Sixteen Rounds on a Three-Helix Binder: A Self-Test in Interface Design

The target is a protein from Bacteroidota, annotated as a type I restriction enzyme R protein N-terminal domain-containing protein; the stretch used here may be one domain of it. Type I restriction enzymes help bacteria cut up foreign DNA. Every verdict on binding below is a forecast resting on a scored computer model of the interface, and the structures are computed too; nothing here is measured.

Target sequence: MYVVLNFSEDNQFLELRVKNIKGKPYIFDACRMKWVAATPEEKVRQGFCAYLIDSLNYPAVCINNECIVEINGLKQRCDTLVYKQMTPIMLVEYKAPSVIIDKSVFEQVMRYNSQFHVPYIVVTNQSQTYCCKMDYDNMSYDFIKEIPMWSDL

Starting binder sequence: MSEKERYRELKEALALFLGLQPVDGAPGSPEQIEYSLRRVRDLKRSSAEEYEELMAMARRLLQYFEDHPDGDEEQEAIAAVIRAILEGE

In silico complex, binder last:
Amino acid sequence: MYVVLNFSEDNQFLELRVKNIKGKPYIFDACRMKWVAATPEEKVRQGFCAYLIDSLNYPAVCINNECIVEINGLKQRCDTLVYKQMTPIMLVEYKAPSVIIDKSVFEQVMRYNSQFHVPYIVVTNQSQTYCCKMDYDNMSYDFIKEIPMWSDL
Amino acid sequence: MSEKERYRELKEALALFLGLQPVDGAPGSPEQIEYSLRRVRDLKRSSAEEYEELMAMARRLLQYFEDHPDGDEEQEAIAAVIRAILEGE
């Protein structure tokens, strides 16, 4: 699979806001409306969220970062969960830019997150982005070349 | 899926959208209500379709809570936020 997403530190998307608080870098999360520590993984999250919002027209309030949901009576944490029509439709897992995403990494993420039963699972480290459309009825999946536009969901 | 399970899923989705997960501030506080109202306002500006779905589900959930008044602290907090949102209309 091939994905053309570039989340460089030079901020290829509008509105990645950064500041220092007590000498530590923070980045603004428009989805949570708060400042969060700008770790390497957090920068990947914010770049990807900006791409969803600014390029693919996802409403920011439909993107839920670092959320906890209950599956079969157990609380599960996810990196990002996107809702449309009050239904979870996409799960995104982030890796720091230094972490290489290969097939085994993606399959591990998919296995670990399959209980969410979302149609789309994404794994990204900024330079590598993989999107998979899940087919739970046939217990199969397909890599797709592009993250869907909001209107196509 | 049972009615109870459907409303549990609806409750979870609304709580997540309204910012009522284990986050800053007490559930149902004035700060939480203000945050939730801002999120609803932002949704209305960005997607009329999502806004109408949110409002429809919020009304449905509030009615369910009123029909089952023995709910816990979380249910009461969500209901308070929903009432505030509906009054803001």

The starting binder is a small protein of three helices, and all three meet the target in the model. The site is mostly strands, edged by loops, with Trp150 contributed by a helix. The binder's helix 1 lies over the strands: Glu12 sits on the target's Val69 and Glu70, Ala13 on Tyr83 and Met86, Leu14 on Met86, Leu16 on Asn64, Cys67 and Tyr83, and Phe17 on Val61. Helix 2 brings Tyr35 to Met33, Arg39 to the backbone of Cys31 and Val61, and Leu43 to Val61. Helix 3 sets Glu50 against Lys84, Gln85 and Trp150, with Glu53 on Gln85 and both Leu54 and Met57 on Met86. In each round, changes are made to the parent sequence, meaning the best design so far. Try to guess each result before reading the answer.

Q: Round 1 makes the change Phe17Gly. Phe17, near the end of the binder's helix 1, rests its ring on the target's Val61. What happens when that side chain is removed?

A: The variant ranks far worse, and the parent sequence stays. The model no longer settles on a reliable docking position, so there are no new contacts to read. Glycine has no side chain to cover Val61, and the loss of that greasy surface is the likely reason.

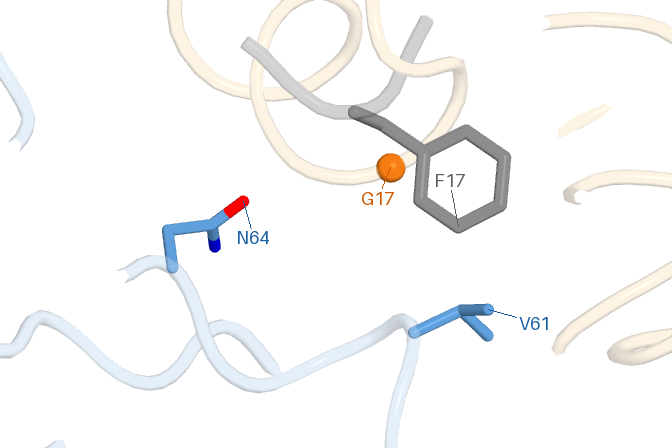
Phe17Gly in orange with the old side chain in gray, laid onto the earlier design's pose, beside the target's Val61 and Asn64 in blue. Dashes in these pictures mark polar contacts in a single prediction; the text goes by what most predictions agree on, which may be fewer bonds.

Q: Round 2 makes the change Leu43Ile. Leu43, on helix 2, also lies against the target's Val61. Are two such similar side chains interchangeable here?

A: This one ranks far worse, so Leu43 remains. Again the model gives no dependable placement. Leucine and isoleucine match in size and greasiness and differ only in shape, so shape may matter at this spot, though the contacts cannot confirm it.

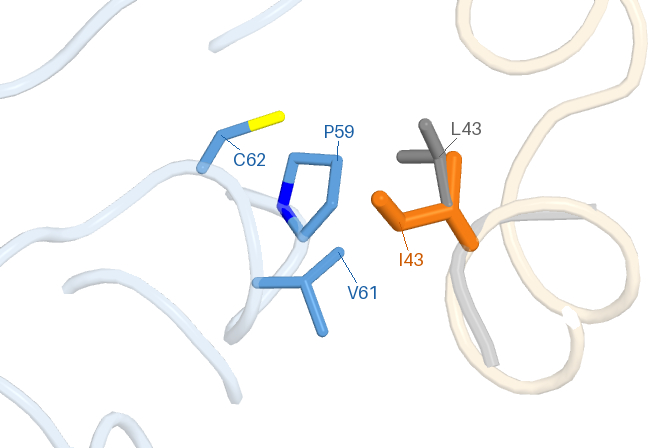
Leu43Ile laid onto the earlier design's pose, with the target's Pro59, Val61 and Cys62.

Q: Round 3 makes the change Glu50Lys. Glu50, on helix 3, sits against the target's Lys84, Gln85 and Trp150, and its side chain hydrogen-bonds to the backbone of Gln85. What does reversing its charge do?

A: Far worse is where it ranks, and the parent sequence is unchanged. The binder loses its well-defined position in the model. Glutamate's negative charge suits the positive Lys84, whereas lysine would set like charges near each other, which probably explains the drop.

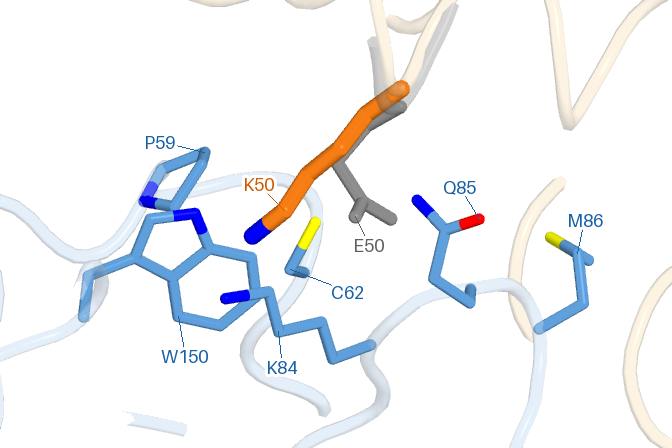
Glu50Lys laid onto the earlier design's pose, with the target's Pro59, Cys62, Lys84, Gln85, Met86 and Trp150.

Q: Round 4 makes the change Glu49Thr. Glu49 is the neighbor of Glu50 on helix 3 and makes only slight contact with the target's Gln85. Does a residue at the margin matter?

A: The variant ranks worse, though not far worse, and Glu49 is kept. Thr49 holds no lasting contact with the target. Threonine is shorter and uncharged, so it may simply fail to reach the polar Gln85.

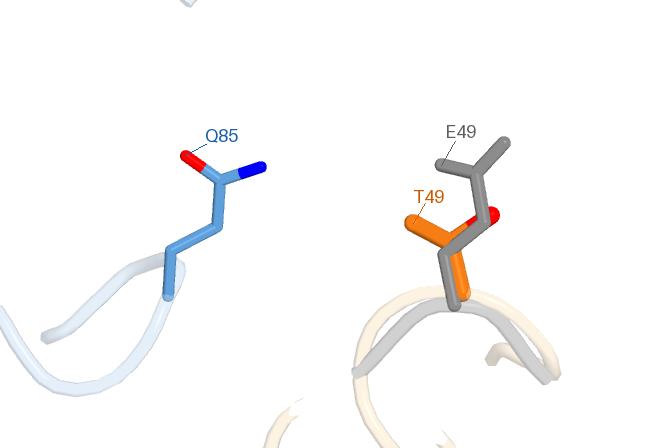
Glu49Thr on the binder, with the target's Gln85.

Q: Round 5 makes the change Arg39Ser. From helix 2, the side chain of Arg39 hydrogen-bonds to the backbone of the target's Cys31 and Val61. Can a small polar residue stand in for it?

A: No gain appears: the variant ranks far worse and the parent sequence carries on. The modelled complex has no trustworthy arrangement. Serine is polar too, but much shorter, and lost reach is a reasonable inference.

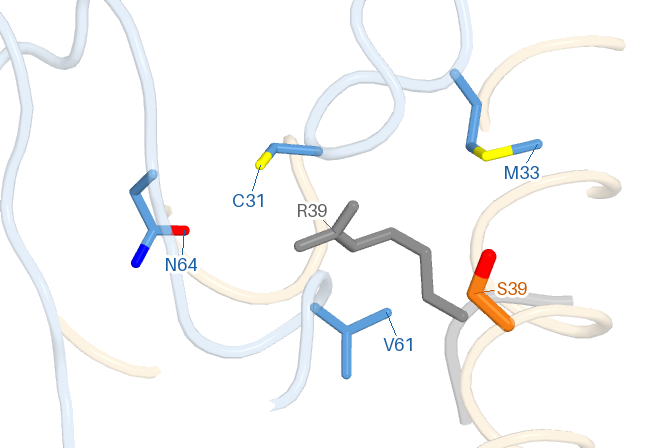
Arg39Ser laid onto the earlier design's pose, with the target's Cys31, Met33, Val61 and Asn64.

Q: Round 6 makes the change Leu14Glu. Leu14, on helix 1, lies on the target's Met86. How does a charged residue fare in its place?

A: It ranks far worse, and Leu14 stays. The model cannot place the binder with any assurance. Met86 is greasy and offers nothing to balance a negative charge, so the mismatch in polarity is the likely cause.

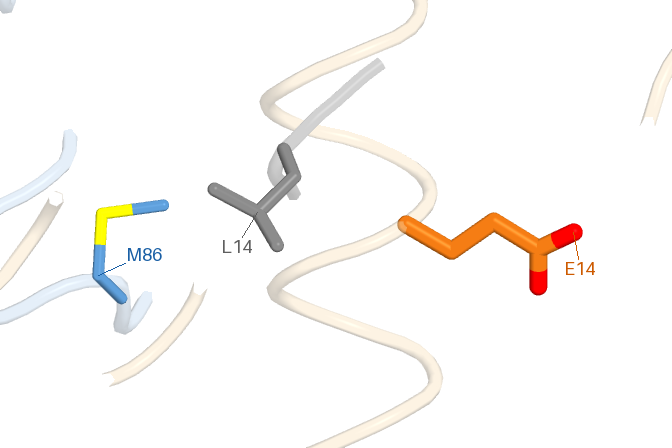
Leu14Glu laid onto the earlier design's pose, with the target's Met86.

Q: Round 7 makes the change Ala13Arg. Ala13 is a small residue on helix 1, set against the target's Tyr83 and Met86. Does a long, charged side chain find something more to hold?

A: The variant ranks worse, and the parent sequence is retained. Arg13 makes only glancing contact with Met86, Thr87 and Pro88. Nearby, Phe17 gains Met86, but Leu14 loses it and Leu16 loses Asn64. Arginine's size probably disturbs a closely fitted patch.

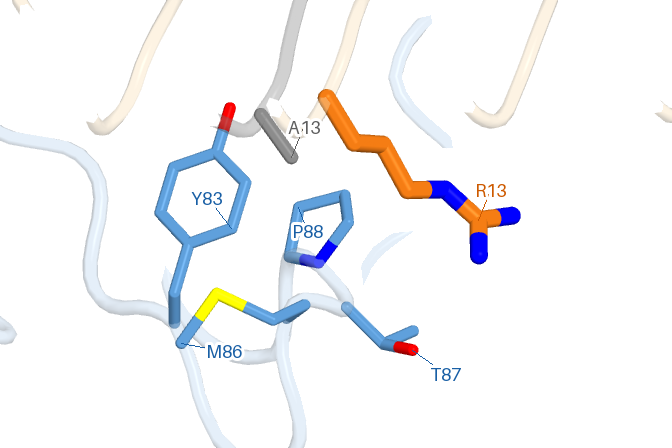
Ala13Arg on the binder, with the target's Tyr83, Met86, Thr87 and Pro88.

Q: Round 8 makes the change Ala13Phe at the same position, where alanine touches the target's Tyr83 and Met86. Phenylalanine is large but greasy, like its surroundings. Is that enough?

A: It ranks far worse, so alanine holds its place. This time the model offers no firm docking position at all. Arginine and phenylalanine differ in polarity but are both much bigger than alanine, which points to size as the likely problem.

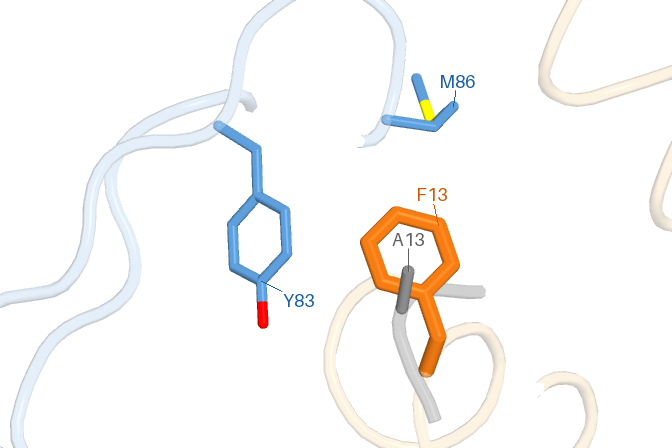
Ala13Phe on the binder, with the target's Tyr83 and Met86.

Q: Round 9 makes the change Leu16Phe. Leu16, on helix 1, rests on the target's Asn64, Cys67 and Tyr83, among the strands. What does an aromatic ring do here?

A: The variant ranks better and becomes the new parent sequence, carrying Leu16Phe forward. Phe16 now covers Val61, Cys62, Ile63, Asn64 and Tyr83. Phe17 moves from Val61 to Cys62, Tyr83 and Met86, while Arg39 gives up its hydrogen bond to the backbone of Cys31. The larger, greasy ring likely helps by covering more of the strand surface.

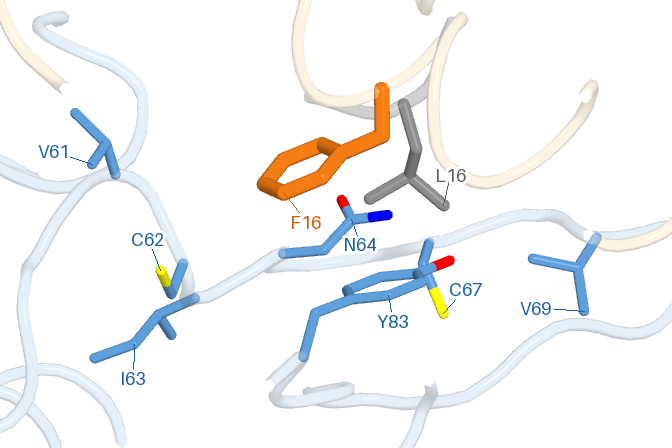
Leu16Phe on the binder, with the target's Val61, Cys62, Ile63, Asn64, Cys67, Val69 and Tyr83.

Q: Round 10 makes the change Phe16Asn. Phe16 now spreads over the target's Val61, Cys62, Ile63, Asn64 and Tyr83. Could a small polar residue do as well by hydrogen bonding?

A: It ranks far worse, and Phe16 is kept. Asn16 does find a hydrogen bond to the backbone of Glu70 and touches Val69 and Tyr83, and Glu12 gains hydrogen bonds to the backbone of Asn72 and Gly73. Against that, Ala13 and Phe17 both lose Tyr83, and Leu14 loses Met86. The new polar contacts seem not to repay the lost greasy cover.

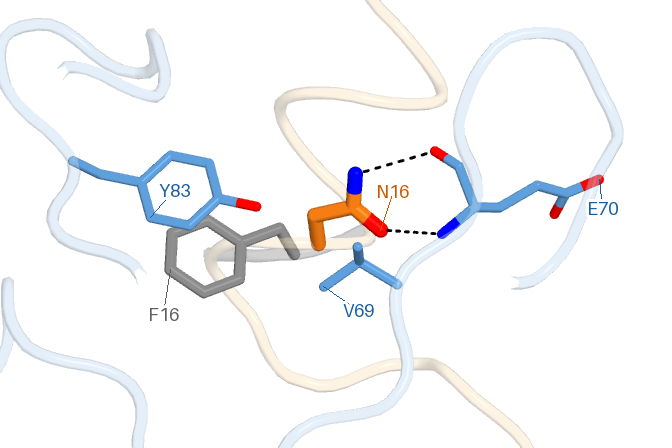
Phe16Asn in its new pose with the old binder laid onto it, and the target's Val69, Glu70 and Tyr83.

Q: Round 11 makes the change Leu54Met. Leu54, on helix 3, sits on the target's Met86. Does trading one greasy side chain for another make any difference?

A: The variant ranks better, so Leu54Met joins Leu16Phe in the parent sequence. Met54 rests on Met86 just as Leu54 does, so the contacts do not explain the gain. What they show is that a greasy partner for Met86 is preserved.

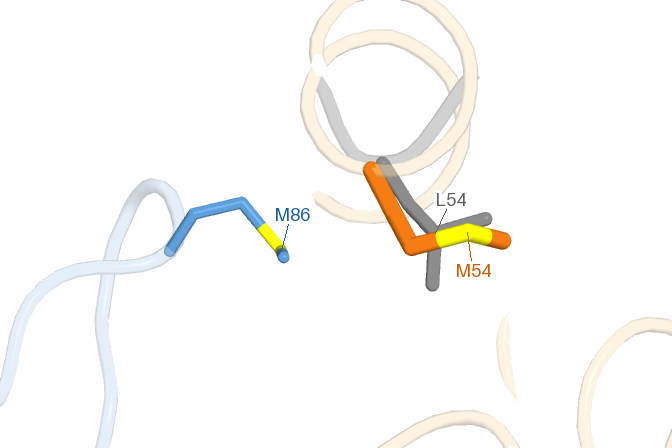
Leu54Met on the binder, with the target's Met86.

Q: Round 12 makes the change Gly19His. Gly19, at the end of helix 1, has no lasting contact with the target. Does giving it a side chain add to the interface?

A: It ranks far worse, and Gly19 stays in the parent sequence. The modelled binder has no clear resting place, so any contacts His19 might make cannot be trusted. Nothing in the old contacts explains the fall.

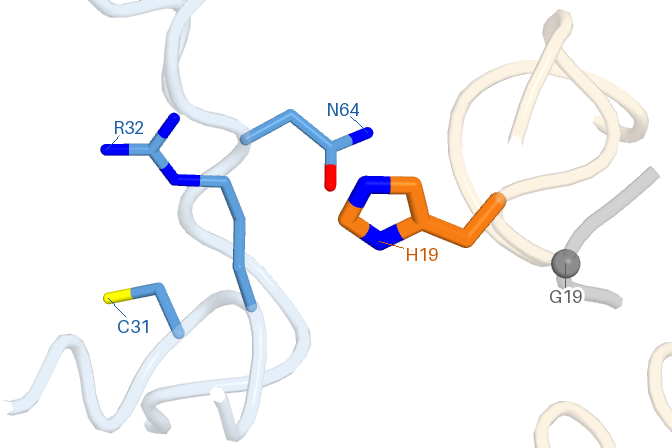
Gly19His on the binder, with the target's Cys31, Arg32 and Asn64.

Q: Round 13 makes the change Glu50Asp. In the current parent, Glu50 sits on the target's Cys62, Lys84 and Trp150 and hydrogen-bonds to Gln85, both its backbone and its side chain. Is keeping the charge sufficient if the side chain is shorter?

A: The variant ranks worse, and glutamate remains. Asp50 keeps the hydrogen bond to the backbone of Gln85 but loses Cys62, Lys84 and Trp150. Elsewhere, Arg39 gains contact with Val61 and Ser46 with Pro59, while Ala13 loses Tyr83. The shorter side chain probably reaches too little of the target.

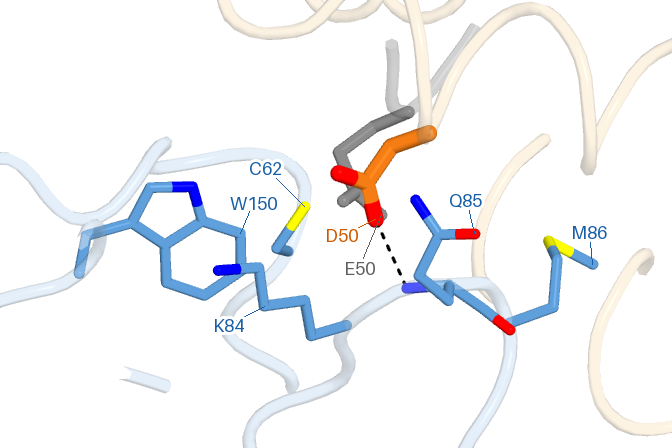
Glu50Asp on the binder, with the target's Cys62, Lys84, Gln85, Met86 and Trp150.

Q: Round 14 makes two changes together, Gly19His + Arg39Met. Gly19 has no steady contact, and Arg39 now only grazes the target's Cys31 and Val61. What does the pair do?

A: The pair ranks better, and both changes enter the parent sequence. His19 hydrogen-bonds to the backbone of Val61 and Ile63 and touches Asn64, while Met39 lies on Met33 and Val61. The whole pose shifts: Tyr7 gains a hydrogen bond to Glu70, and Arg8 gains them to the backbone of Gln115 and Phe116, though Ala13 loses Tyr83 and Leu14 loses Met86. Greasy Met39 suits greasy Met33 and Val61, which may help. Since Gly19His alone ranks far worse and Arg39Met alone is untested, the gain belongs to the pair.

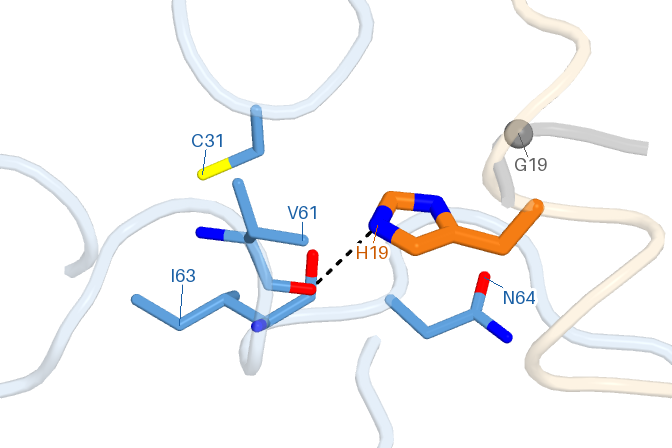
Gly19His in its new pose with the old binder laid onto it, and the target's Cys31, Val61, Ile63 and Asn64.

Q: Round 15 makes Ser47Asp + Glu53Ala. Ser47, in the loop before helix 3, brushes the target's Pro59, and Glu53, on helix 3, rests on Gln85. How do these two changes fare together?

A: They rank far worse, and neither is carried forward. Asp47 gains a hydrogen bond to Trp150, and Ala53 still touches Gln85. The pose shifts, however, and the hydrogen bonds of Tyr7 to Glu70 and of Arg8 to the backbone of Gln115 and Phe116 disappear. Losing those polar contacts may outweigh the gain, but the blame cannot be divided between the two changes.

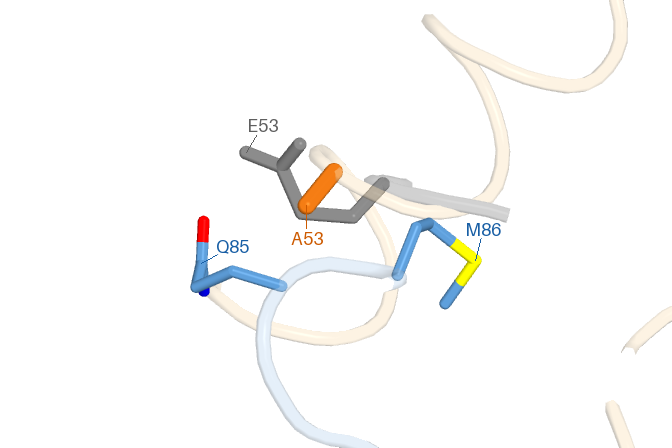
Glu53Ala on the binder, with the target's Gln85 and Met86.

Q: Round 16 returns to Glu50Asp, now in a parent sequence that includes His19 and Met39. Here Glu50 touches the target's Cys62, Lys84, Gln85 and Trp150 and hydrogen-bonds to the backbone of Gln85. Does the new setting alter the result?

A: The variant ranks far worse, so Glu50 stays. The model now finds no reliable position for the binder. Aspartate has the right charge but is shorter, and its limited reach again seems the likeliest reason.

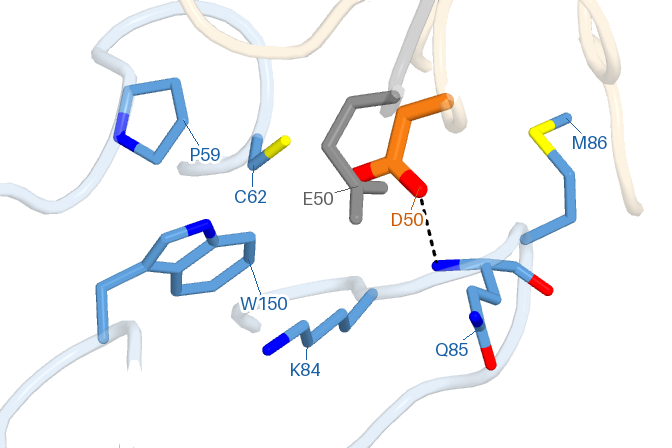
Glu50Asp on the binder, with the target's Pro59, Cys62, Lys84, Gln85, Met86 and Trp150.

The best design of the run is therefore the parent sequence from round 14. It carries Leu16Phe, Leu54Met, Gly19His and Arg39Met, and it ranks far better than the starting binder, with a confident predicted interface.

Final binder sequence: MSEKERYRELKEALAFFLHLQPVDGAPGSPEQIEYSLRMVRDLKRSSAEEYEEMMAMARRLLQYFEDHPDGDEEQEAIAAVIRAILEGE

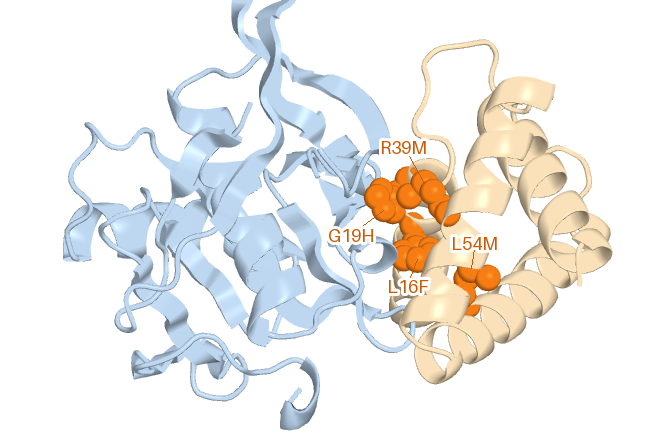
The whole final complex, with the target in pale blue, the binder in pale orange, and the side chains that differ from the start as orange spheres.

What does this target want from a binder? The predictions favor greasy side chains over its greasy strand surface. At position 16, a large aromatic residue ranks above leucine, and asparagine ranks far below it. Position 17 needs a real side chain, since glycine fails there. Position 43 favors leucine, even over isoleucine. Around the target's Met86, position 54 favors methionine over leucine, for reasons the contacts leave open, and position 14 does poorly with a negative charge.

Position 50 calls for glutamate, which combines negative charge near the target's Lys84 with enough length to reach its neighbors: lysine has the wrong charge, and aspartate falls short in both settings tried. Glutamate is also preferred to threonine at position 49. Position 13 should stay small, as both larger residues tried there rank lower. At position 39, serine does poorly, while methionine does well in company with His19; that histidine is predicted to help only alongside Met39, so the two are best treated as a unit. Finally, the predictions advise against combining Ser47Asp with Glu53Ala, though which of the two does the harm remains unknown.